The target is a bacterial UPF0033 domain-containing protein.

Target sequence: MTIPIHIHKLDTRGFLCPIPIIKLKKLVDGLDIEDGGKQIIKLYSDDPVSDVDVRAWCLDNGQELGGLEKKGKDFIFKIIVRI

Starting antibody Fv, numbered sequentially along each chain: VH: QVQLVQSGAEVKKPGSSVKVSCKASGGSISRSVVSWVRQAPGQGLEWMGWILAMYGSANYAQKFQGRVIITADESSNTAYMELNSLKSEDTAVYYCAKGDDPSSRRKGISRGFDFGIWGQGTMVTVSS VL: DIVLTQTPLSLPVSLGDQASISCRSSQSLLLSDAYLLLHWYLQKPGQSPKLLIYKVSDRFSGVPDRFSGSGSGTDFTLKISRVEAEDLGVYFCSQGVRINQITFGAGTKLELK

In silico complex, binder last:
């Protein structure tokens, strides 16, 4: 029996600080975690400060930054939500 | 031209609360980060927190977490800062300040923390 | 926390002098694309602070070109090429790299000898 994996795309490209972090927090706060499924957020940002902000947000909120991919100006963060 | 006009000076007793208002004119506060910064007499500037009313989101400096509440009323175009459990060391001038609209993609725009617009300040004196 | 250390804390000058104020950050403020989040303010006696320079070197609207900013990484400088009476007051640097931690330097008082 496999645990469901829920992948959420959150595209914040075109927005500057603090909006990407506000949107990330709202998504995480609204997650339905009752099915025990793994929650993964793929956060897209083209704000240069996001590397600092997303890393700090994950640490401050007990969330795991599972990966970061950079394509030109774009960041793609993989955030593994921890209960 | 956006202007920020704050409520008048207040004298408070230790243990009480103060709520300072910051009314904007010439532009909406709903799409802008509004910060609160204080300055004790003869001292430097100390950031307290911000609100982005459009998203209903506030963030506070660690020092003030649990004592400060920053809110906004979009209908009156007014932001508020409430500081609870006042102590004599809270005697200061309290400013509201803002930068550019953070939803803009305009080249050269800082993160809304390059405070180009400041209120006139509100003196809050805490004395027994 | 990112700490900003300003030197000197007091800078006595004569009108017409060149003045230079230093701000050093405890952590690099350099981001990709050379996006620097260090700003300078002037507070004249009895007034609110006024933004002078943002992003290290960009003059805010209405700021005379005798003001210039420079620096990178951890070391930043504000220069006034020829001090005028209206320039007297306290200068603050600030940074806003993280949304939950905006900090200011302690200030540099520019005053007449």
């Amino acid at each position: 029996m496999t645990i469901p994996i829920h992948i959420h795309k959150l595209d914040t490209r075109g927005f500057l600080c603090p909006i990407p972090i506000i949107k990330l927090k709202k998504l995480v706060d609204g997650l339905d975690i009752e099915d025990g499924g793994k929650q993964i957020i793929k956060l897209y940002s083209d704000d240069p400060v996001s590397d600092v902000d997303v890393r700090a947000w994950c640490l401050d909120n007990g969330q795991e930054l599972g990966g970061l991919e950079k394509k030109g100006k774009d960041f793609i963060f993989k955030i593994i939500v921890r209960i | 031209q956006v202007q920020l006009v704050q409520s008048g000076a207040e004298v408070k007793k230790p243990g009480s609360s103060v709520k300072v208002s910051c009314k904007a004119s010439g532009g909406s506060i709903s799409r802008s980060v509004v910060s609160w910064v204080r300055q004790a007499p003869g001292q430097g500037l100390e950031w307290m927190g911000w609100i982005l009313a459009m998203y209903g989101s506030a963030n506070y400096a660690q020092k003030f977490q649990g004592r400060v509440i920053i809110t906004a009323d979009e209908s009156s175009n007014t932001a508020y800062m409430e500081l609870n459990s006042l102590k004599s060391e809270d005697t200061a001038v309290y400013y509201c300040a803002k930068g550019d609209d953070p939803s803009s993609r305009r080249k050269g725009i800082s993160r809304g923390f390059d405070f180009g617009i400041w209120g006139q300040g509100t003196m809050v004196t805490v004395s027994s | 926390d990112i700490v900003l250390t300003q030197t000197p804390l007091s800078l006595p000058v004569s009108l017409g002098d060149q003045a230079s104020i230093s701000c050093r950050s405890s952590q690099s403020l350099l981001l990709s694309d050379a996006y620097l989040l260090l700003h300078w303010y002037l507070q004249k006696p009895g007034q609110s602070p006024k933004l002078l320079i943002y992003k290290v070197s960009d003059r805010f609207s209405g700021v005379p070109d005798r003001f210039s900013g420079s620096g990178s990484g951890t070391d930043f400088t504000l220069k006034i090429s020829r001090v005028e009476a209206e320039d007297l007051g306290v200068y603050f640097c600030s940074q806003g790299v993280r949304i939950n931690q905006i900090t200011f330097g302690a200030g540099t008082k520019l005053e007449l000898k």

All structures and binding outcomes here are computed predictions, not measurements.

Round 1 introduces heavy S57A, heavy S103Y and light I99Y, and the predicted complex seems more tightly bound. In CDR-L3, light Tyr99 keeps target Ile21 and trades Cys17 and Pro18 for Asp53, Ala56 and Trp57, with hydrogen bonds to Asp60 and, through backbone, Asp53. Tyrosine's ring and hydroxyl plausibly suit this mixed hydrophobic and acidic surface. Heavy Tyr103 settles against target Phe15 and Ile19, while heavy Ala57 retains Ile22. The mutations share the credit, and all enter the incumbent.

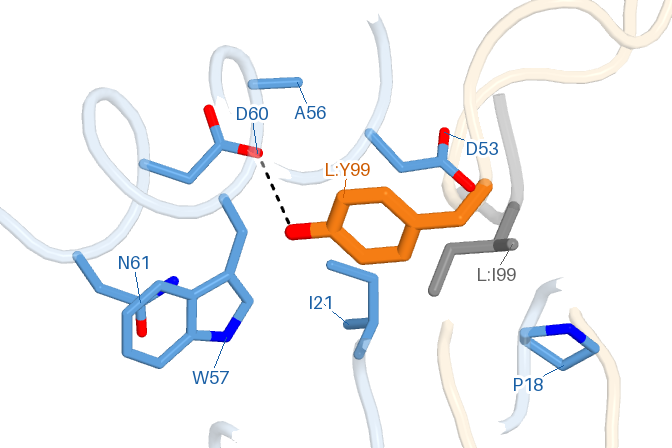
Light I99Y near target Ile21, Asp53, Trp57 and Asp60, with the old side chain gray, the new one orange and target residues blue. Only one of the repeated predictions is pictured each time, with dashes for its possible hydrogen bonds; a bond that most other predictions lack is treated as absent in the text.

Carrying heavy R105G and light V56L, the round 2 binder is essentially unchanged in predicted binding. Neither original residue holds the target steadily in the incumbent, and heavy Gly105 only grazes target Leu16. Light Leu31 loses target Val52 at no evident cost. The incumbent stays.

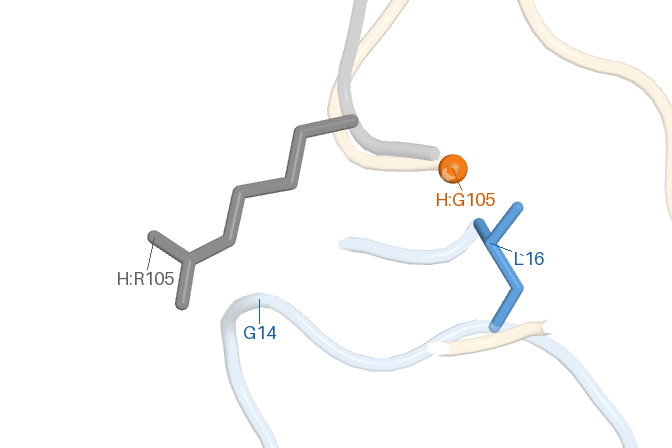
Heavy R105G near target Gly14 and Leu16.

The round 3 variant, with heavy V33A, heavy R111V and light S32Y, is predicted to be a far weaker binder. It cannot be placed reliably, so only the old contacts offer clues. Heavy Val33 covers target Pro18, and heavy Arg111 lies against Cys17 and Val49 with a salt bridge to Asp53. Lost packing or charge could be responsible, as could a bulky ring at light 32, where serine skims target Lys70 and Phe75.

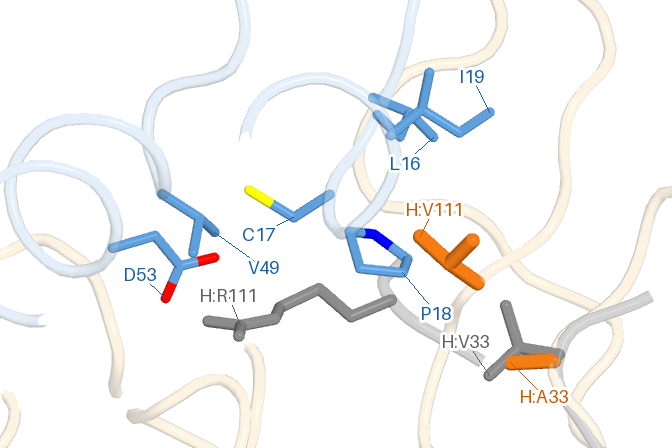
Heavy R111V and V33A, laid onto the earlier design's pose, near target Cys17, Pro18, Val49 and Asp53.

In round 4, heavy A57W with heavy I109L is expected to lose much of its affinity. Again no dependable pose emerges. Heavy Ala57 sits against target Ile22, where serine also fits but tryptophan may be too large. Heavy Ile109 contacts target Pro48, and its replacement is conservative but not tested separately.

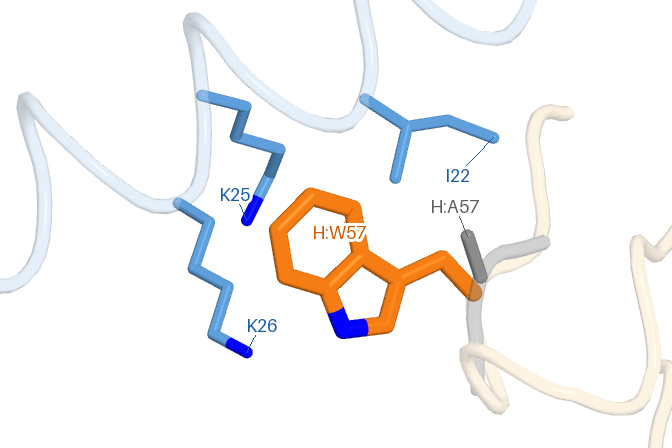
Heavy A57W near target Ile22, Lys25 and Lys26.

Round 5 combines heavy I109A, light Y35Q and light L37F, leaving the modelled complex about as stable as the incumbent's. Heavy 109 and light 35 both release target Pro48, and light Leu31 again loses Val52, while the larger light Phe37 makes firmer contact with Val49. These changes may cancel, or each may matter little. None is kept.

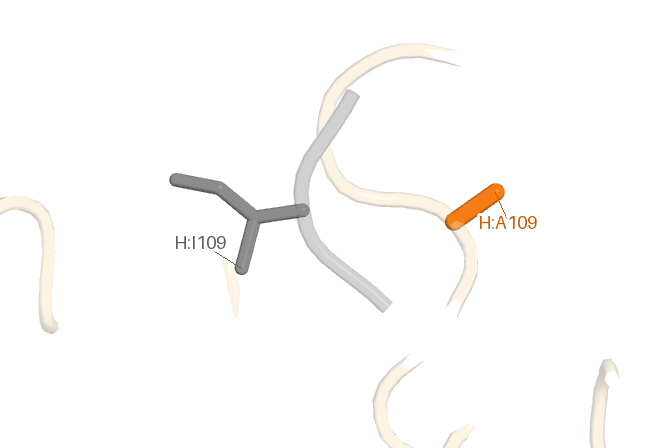
Heavy I109A, with the old binder laid onto the new pose and no target residue close enough to draw.

With heavy Y55M and heavy R105T in round 6, the predicted complex seems about as tightly bound. In CDR-H2, heavy Met55 preserves tyrosine's contacts with target Ile19 and Ile22, adding Lys23 and a backbone hydrogen bond to Lys26. A flexible hydrophobic side chain can apparently stand in for the ring. Heavy 105 remains disengaged, and the incumbent stands.

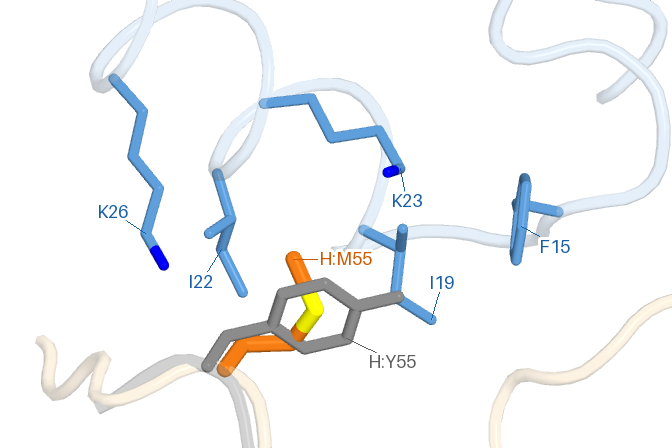
Heavy Y55M near target Ile19, Ile22, Lys23 and Lys26.

Carrying light Y35T alone, the round 7 binder is greatly improved in predicted binding. The smaller CDR-L1 residue gives up target Pro48. Elsewhere, heavy Phe113 gains target Cys17, heavy Arg111 loses Val49 and its Asp53 salt bridge, and light Leu31 loses Val52. These contacts do not explain the gain. Removing the ring may let the loops reseat, but round 5 also removed it, alongside other mutations, without benefit. Light Thr35 joins the incumbent.

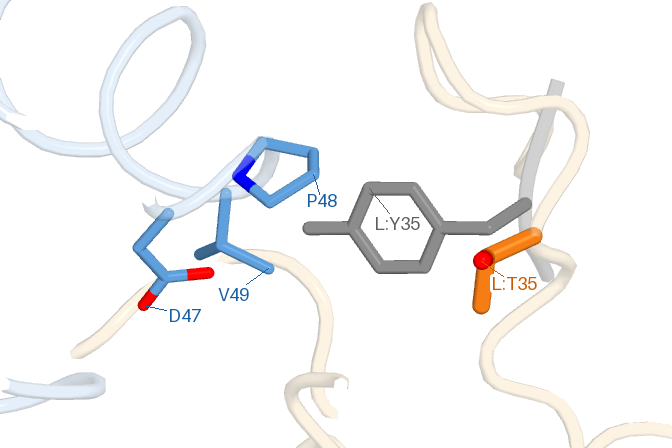
Light Y35T near target Asp47, Pro48 and Val49.

The round 8 variant, heavy Y55R with heavy S110G, is computed to be by far the weaker binder. Heavy Arg55 keeps target Ile22 but loses Ile19 and brings positive charge close to Lys23, a likely repulsion that tyrosine and methionine avoid. Heavy Gly110 also forfeits serine's hydrogen bond to target Asp47 and its contact with Val49, so the blame cannot be assigned to either alone.

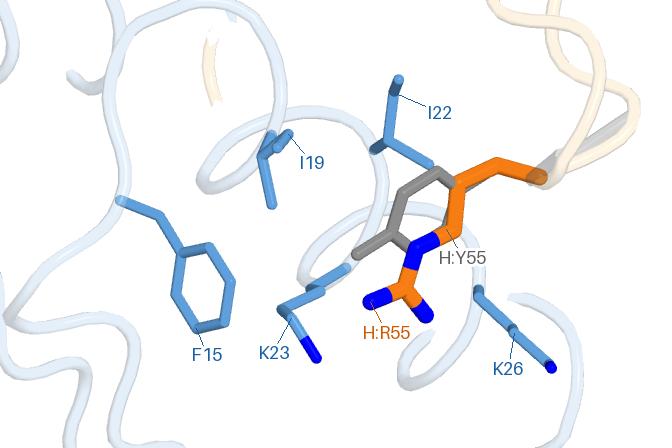
Heavy Y55R near target Ile19, Ile22 and Lys23.

In round 9, heavy R105G on its own is expected to keep roughly the incumbent's affinity. The arginine has no stable partner, and glycine merely brushes target Gly14. Although it forms a salt bridge with target Asp46 in the starting design, this CDR-H3 side chain now appears dispensable. The mutation is not adopted.

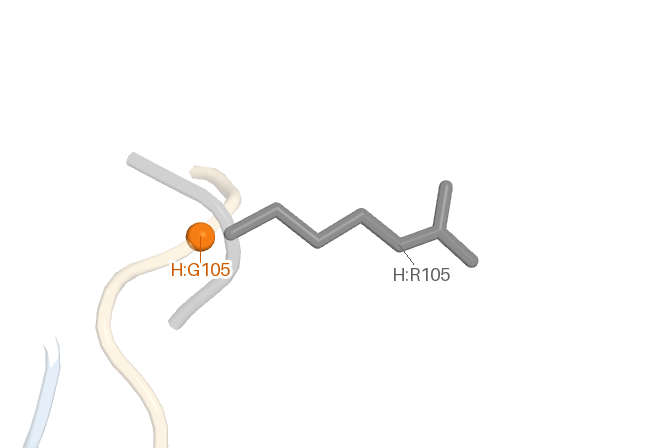
Heavy R105G, with no target residue close enough to draw.

Round 10 makes heavy L52F, Y103L and F113L, which strongly destabilize the modelled complex. Heavy Phe52 adds target Pro18 to its contacts with Ile19 and Ile22. However, heavy Leu103 loses target Phe15 and Ile19, and heavy Leu113 loses Cys17. Heavy Pro102 also gives up Pro18 and Leu16, including the main-chain hydrogen bond to the latter. CDR-H3 seems to be displaced, whether by the loss of its rings or by crowding from heavy Phe52.

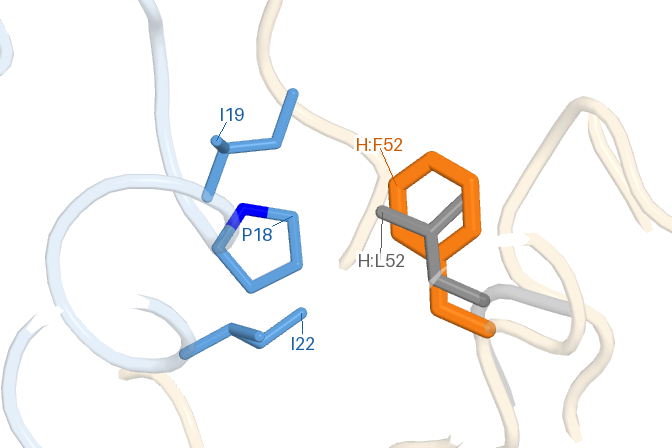
Heavy L52F near target Pro18, Ile19 and Ile22.

With light R98S and light Y99P in round 11, the predicted complex seems far more loosely bound. No trustworthy pose is available. In the incumbent, light Arg98 rests against target Ala56 and pairs with Asp60, beside light Tyr99 and its broad hold on the helices. Serine lacks the charge, while proline lacks both the aromatic ring and a backbone NH, so CDR-L3 probably loses its grip.

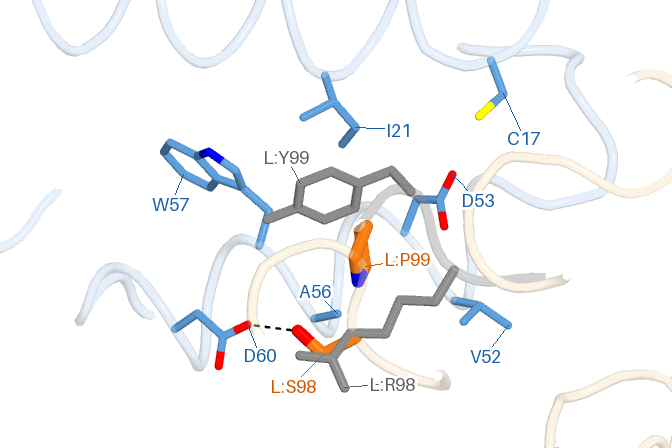
Light Y99P and R98S near target Ile21, Asp53, Ala56, Trp57 and Asp60.

Carrying heavy I109S and heavy S110P, the round 12 binder is improved in predicted binding. Neither new residue holds the target steadily. Heavy Ile109 only skimmed target Leu16, and the Asp47 and Val49 contacts of heavy Ser110 pass to heavy Arg111, which forms a salt bridge with the aspartate. Proline may stiffen CDR-H3 and orient that arginine in a way glycine did not in round 8, though its effect is not isolated. Both mutations enter the incumbent.

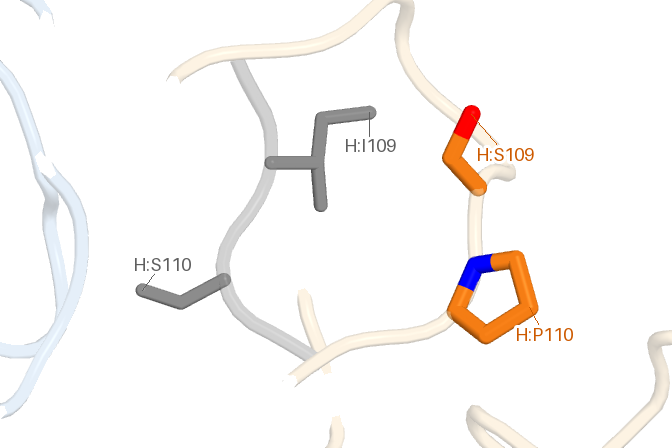
Heavy S110P and I109S, with the old binder laid onto the new pose and no target residue close enough to draw.

The round 13 variant, heavy W50M, is predicted to be a much weaker binder. Tryptophan spans target Pro18 and Ile22, whereas methionine reaches only Pro18. Heavy Ser104 also loses a hydrogen bond to the backbone of target Gly14. Since this mutation stands alone, it suggests that the broad, rigid indole matters beyond its hydrophobicity.

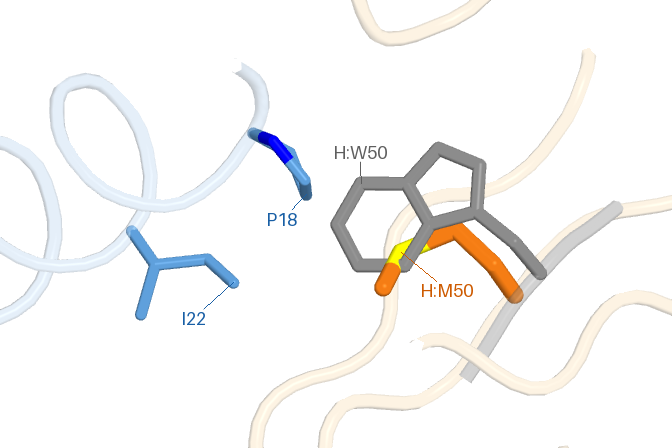
Heavy W50M near target Pro18 and Ile22.

In round 14, the variant with heavy Y55F, heavy R111F and light L31I is expected to lose affinity. Heavy Phe55 retains target Ile19 and Ile22 but loses Lys23 and the backbone hydrogen bond to Lys26. Heavy Phe111 exchanges the Asp47 salt bridge and Val49 for target Cys17. Light Ile31 adds target Val49 to Pro48, while light Tyr99 loses its bond to Asp60. The added packing apparently fails to repay the lost polar interactions.

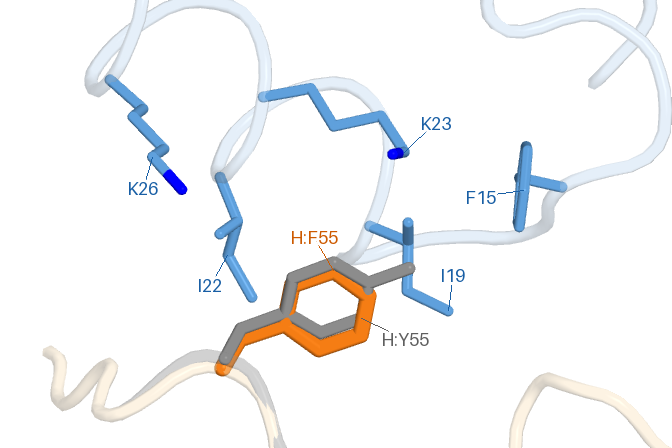
Heavy Y55F near target Ile19, Ile22, Lys23 and Lys26.

Round 15 pairs the reversions heavy Y103S and light Y99I with heavy S104G, sharply destabilizing the modelled complex. Light Ile99 returns to target Cys17 and Pro18 and keeps Asp53, but surrenders Ile21, Ala56, Trp57 and Asp60. Light Asn100 loses Asp60 too. Heavy Ser103 still touches target Phe15, while heavy Gly104 drops the hydrogen bonds to Gly14. The result fits a role for light Tyr99, although the loss at heavy 104 could also account for it.

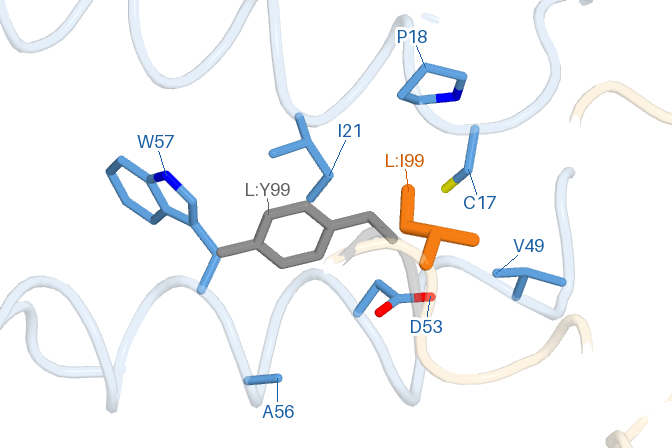
Light Y99I near target Cys17, Pro18, Ile21, Asp53 and Trp57.

With heavy L52M, light S32E and light D33S in round 16, the predicted complex seems more loosely bound. Heavy Met52 preserves target Ile19 and Ile22, and light Ser33 preserves Pro48. Light Glu32, however, puts negative charge near target Asp51. That repulsion is a plausible cause, as is the accompanying loss of hydrogen bonds between heavy Ser104 and target Gly14.

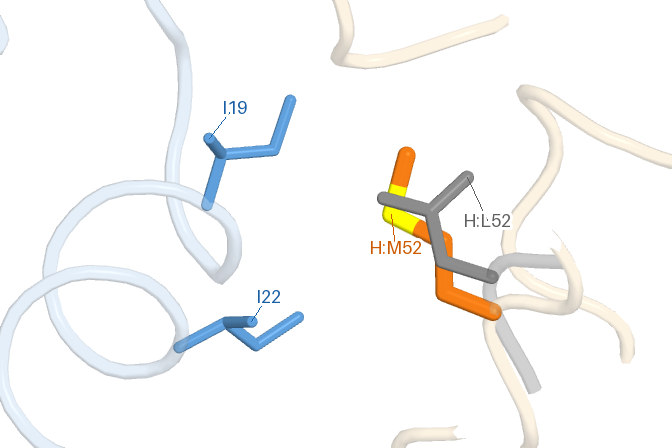
Heavy L52M near target Ile19 and Ile22.

Carrying heavy P102L, heavy S104R and light N100L, the round 17 binder is severely impaired in predicted binding. Heavy Leu102 keeps target Ile19 but loses Pro18 and the main-chain pairing with Leu16, and heavy Arg104 leaves Gly14. Light Leu100 cannot reproduce asparagine's hydrogen bond to target Asp60. New packing around target Cys17 and Pro18 seems poor compensation for losing polar anchors on both chains.

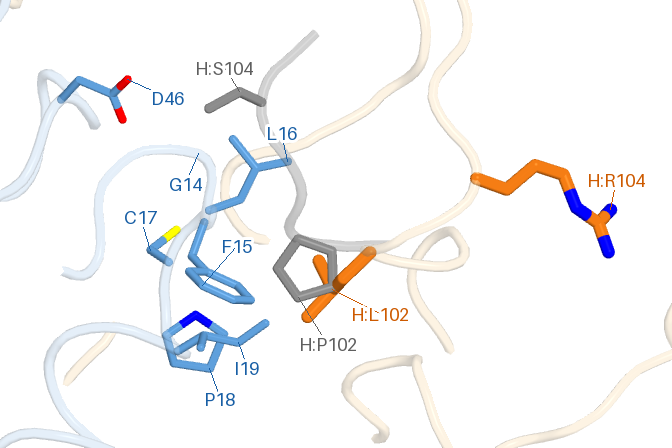
Heavy P102L and S104R near target Gly14, Leu16, Pro18 and Ile19.

The best design overall is the round 12 incumbent, carrying heavy S57A, S103Y, I109S and S110P with light Y35T and I99Y. It has a confidently modelled interface and is predicted to bind far better than the start.

Final sequence: VH: QVQLVQSGAEVKKPGSSVKVSCKASGGSISRSVVSWVRQAPGQGLEWMGWILAMYGAANYAQKFQGRVIITADESSNTAYMELNSLKSEDTAVYYCAKGDDPYSRRKGSPRGFDFGIWGQGTMVTVSS VL: DIVLTQTPLSLPVSLGDQASISCRSSQSLLLSDATLLLHWYLQKPGQSPKLLIYKVSDRFSGVPDRFSGSGSGTDFTLKISRVEAEDLGVYFCSQGVRYNQITFGAGTKLELK

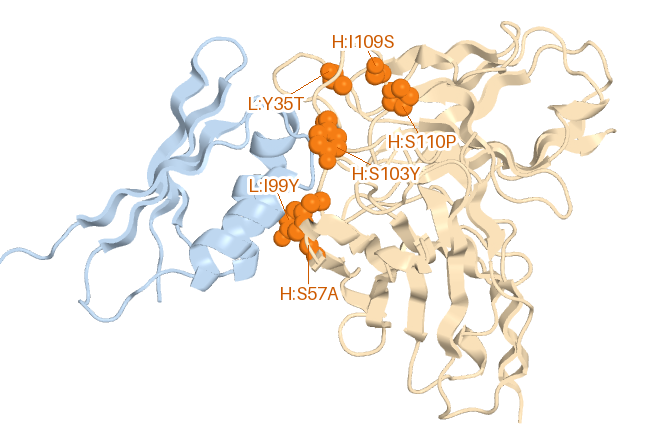
The final complex, with the target pale blue, the binder pale orange and side chains that differ from the start as orange spheres.

The predictions favor hydrophobic cover over target Pro18, Ile19 and Ile22. Heavy Trp50 has the most direct evidence, supported by heavy Val33, Leu52, a small residue at heavy 57 and tyrosine or methionine at heavy 55. Along the target's Gly14 to Leu16 loop, they favor heavy Pro102 and Ser104 for backbone hydrogen bonding, with heavy Tyr103 against Phe15.

The target's acidic residues appear to want cations and hydrogen-bond donors: heavy Arg111, following Pro110, for Asp47, and light Arg98, Tyr99 and Asn100 for Asp60. The light Tyr99 ring also covers target Ile21, Ala56 and Trp57. Threonine is preferred to tyrosine at light 35, while heavy 105 is tolerant.

Mostly on the evidence of combined mutations, the predictions argue against positive charge near target Lys23, negative charge near target Asp51, bulk at heavy 57, and replacing polar anchors with hydrophobic side chains.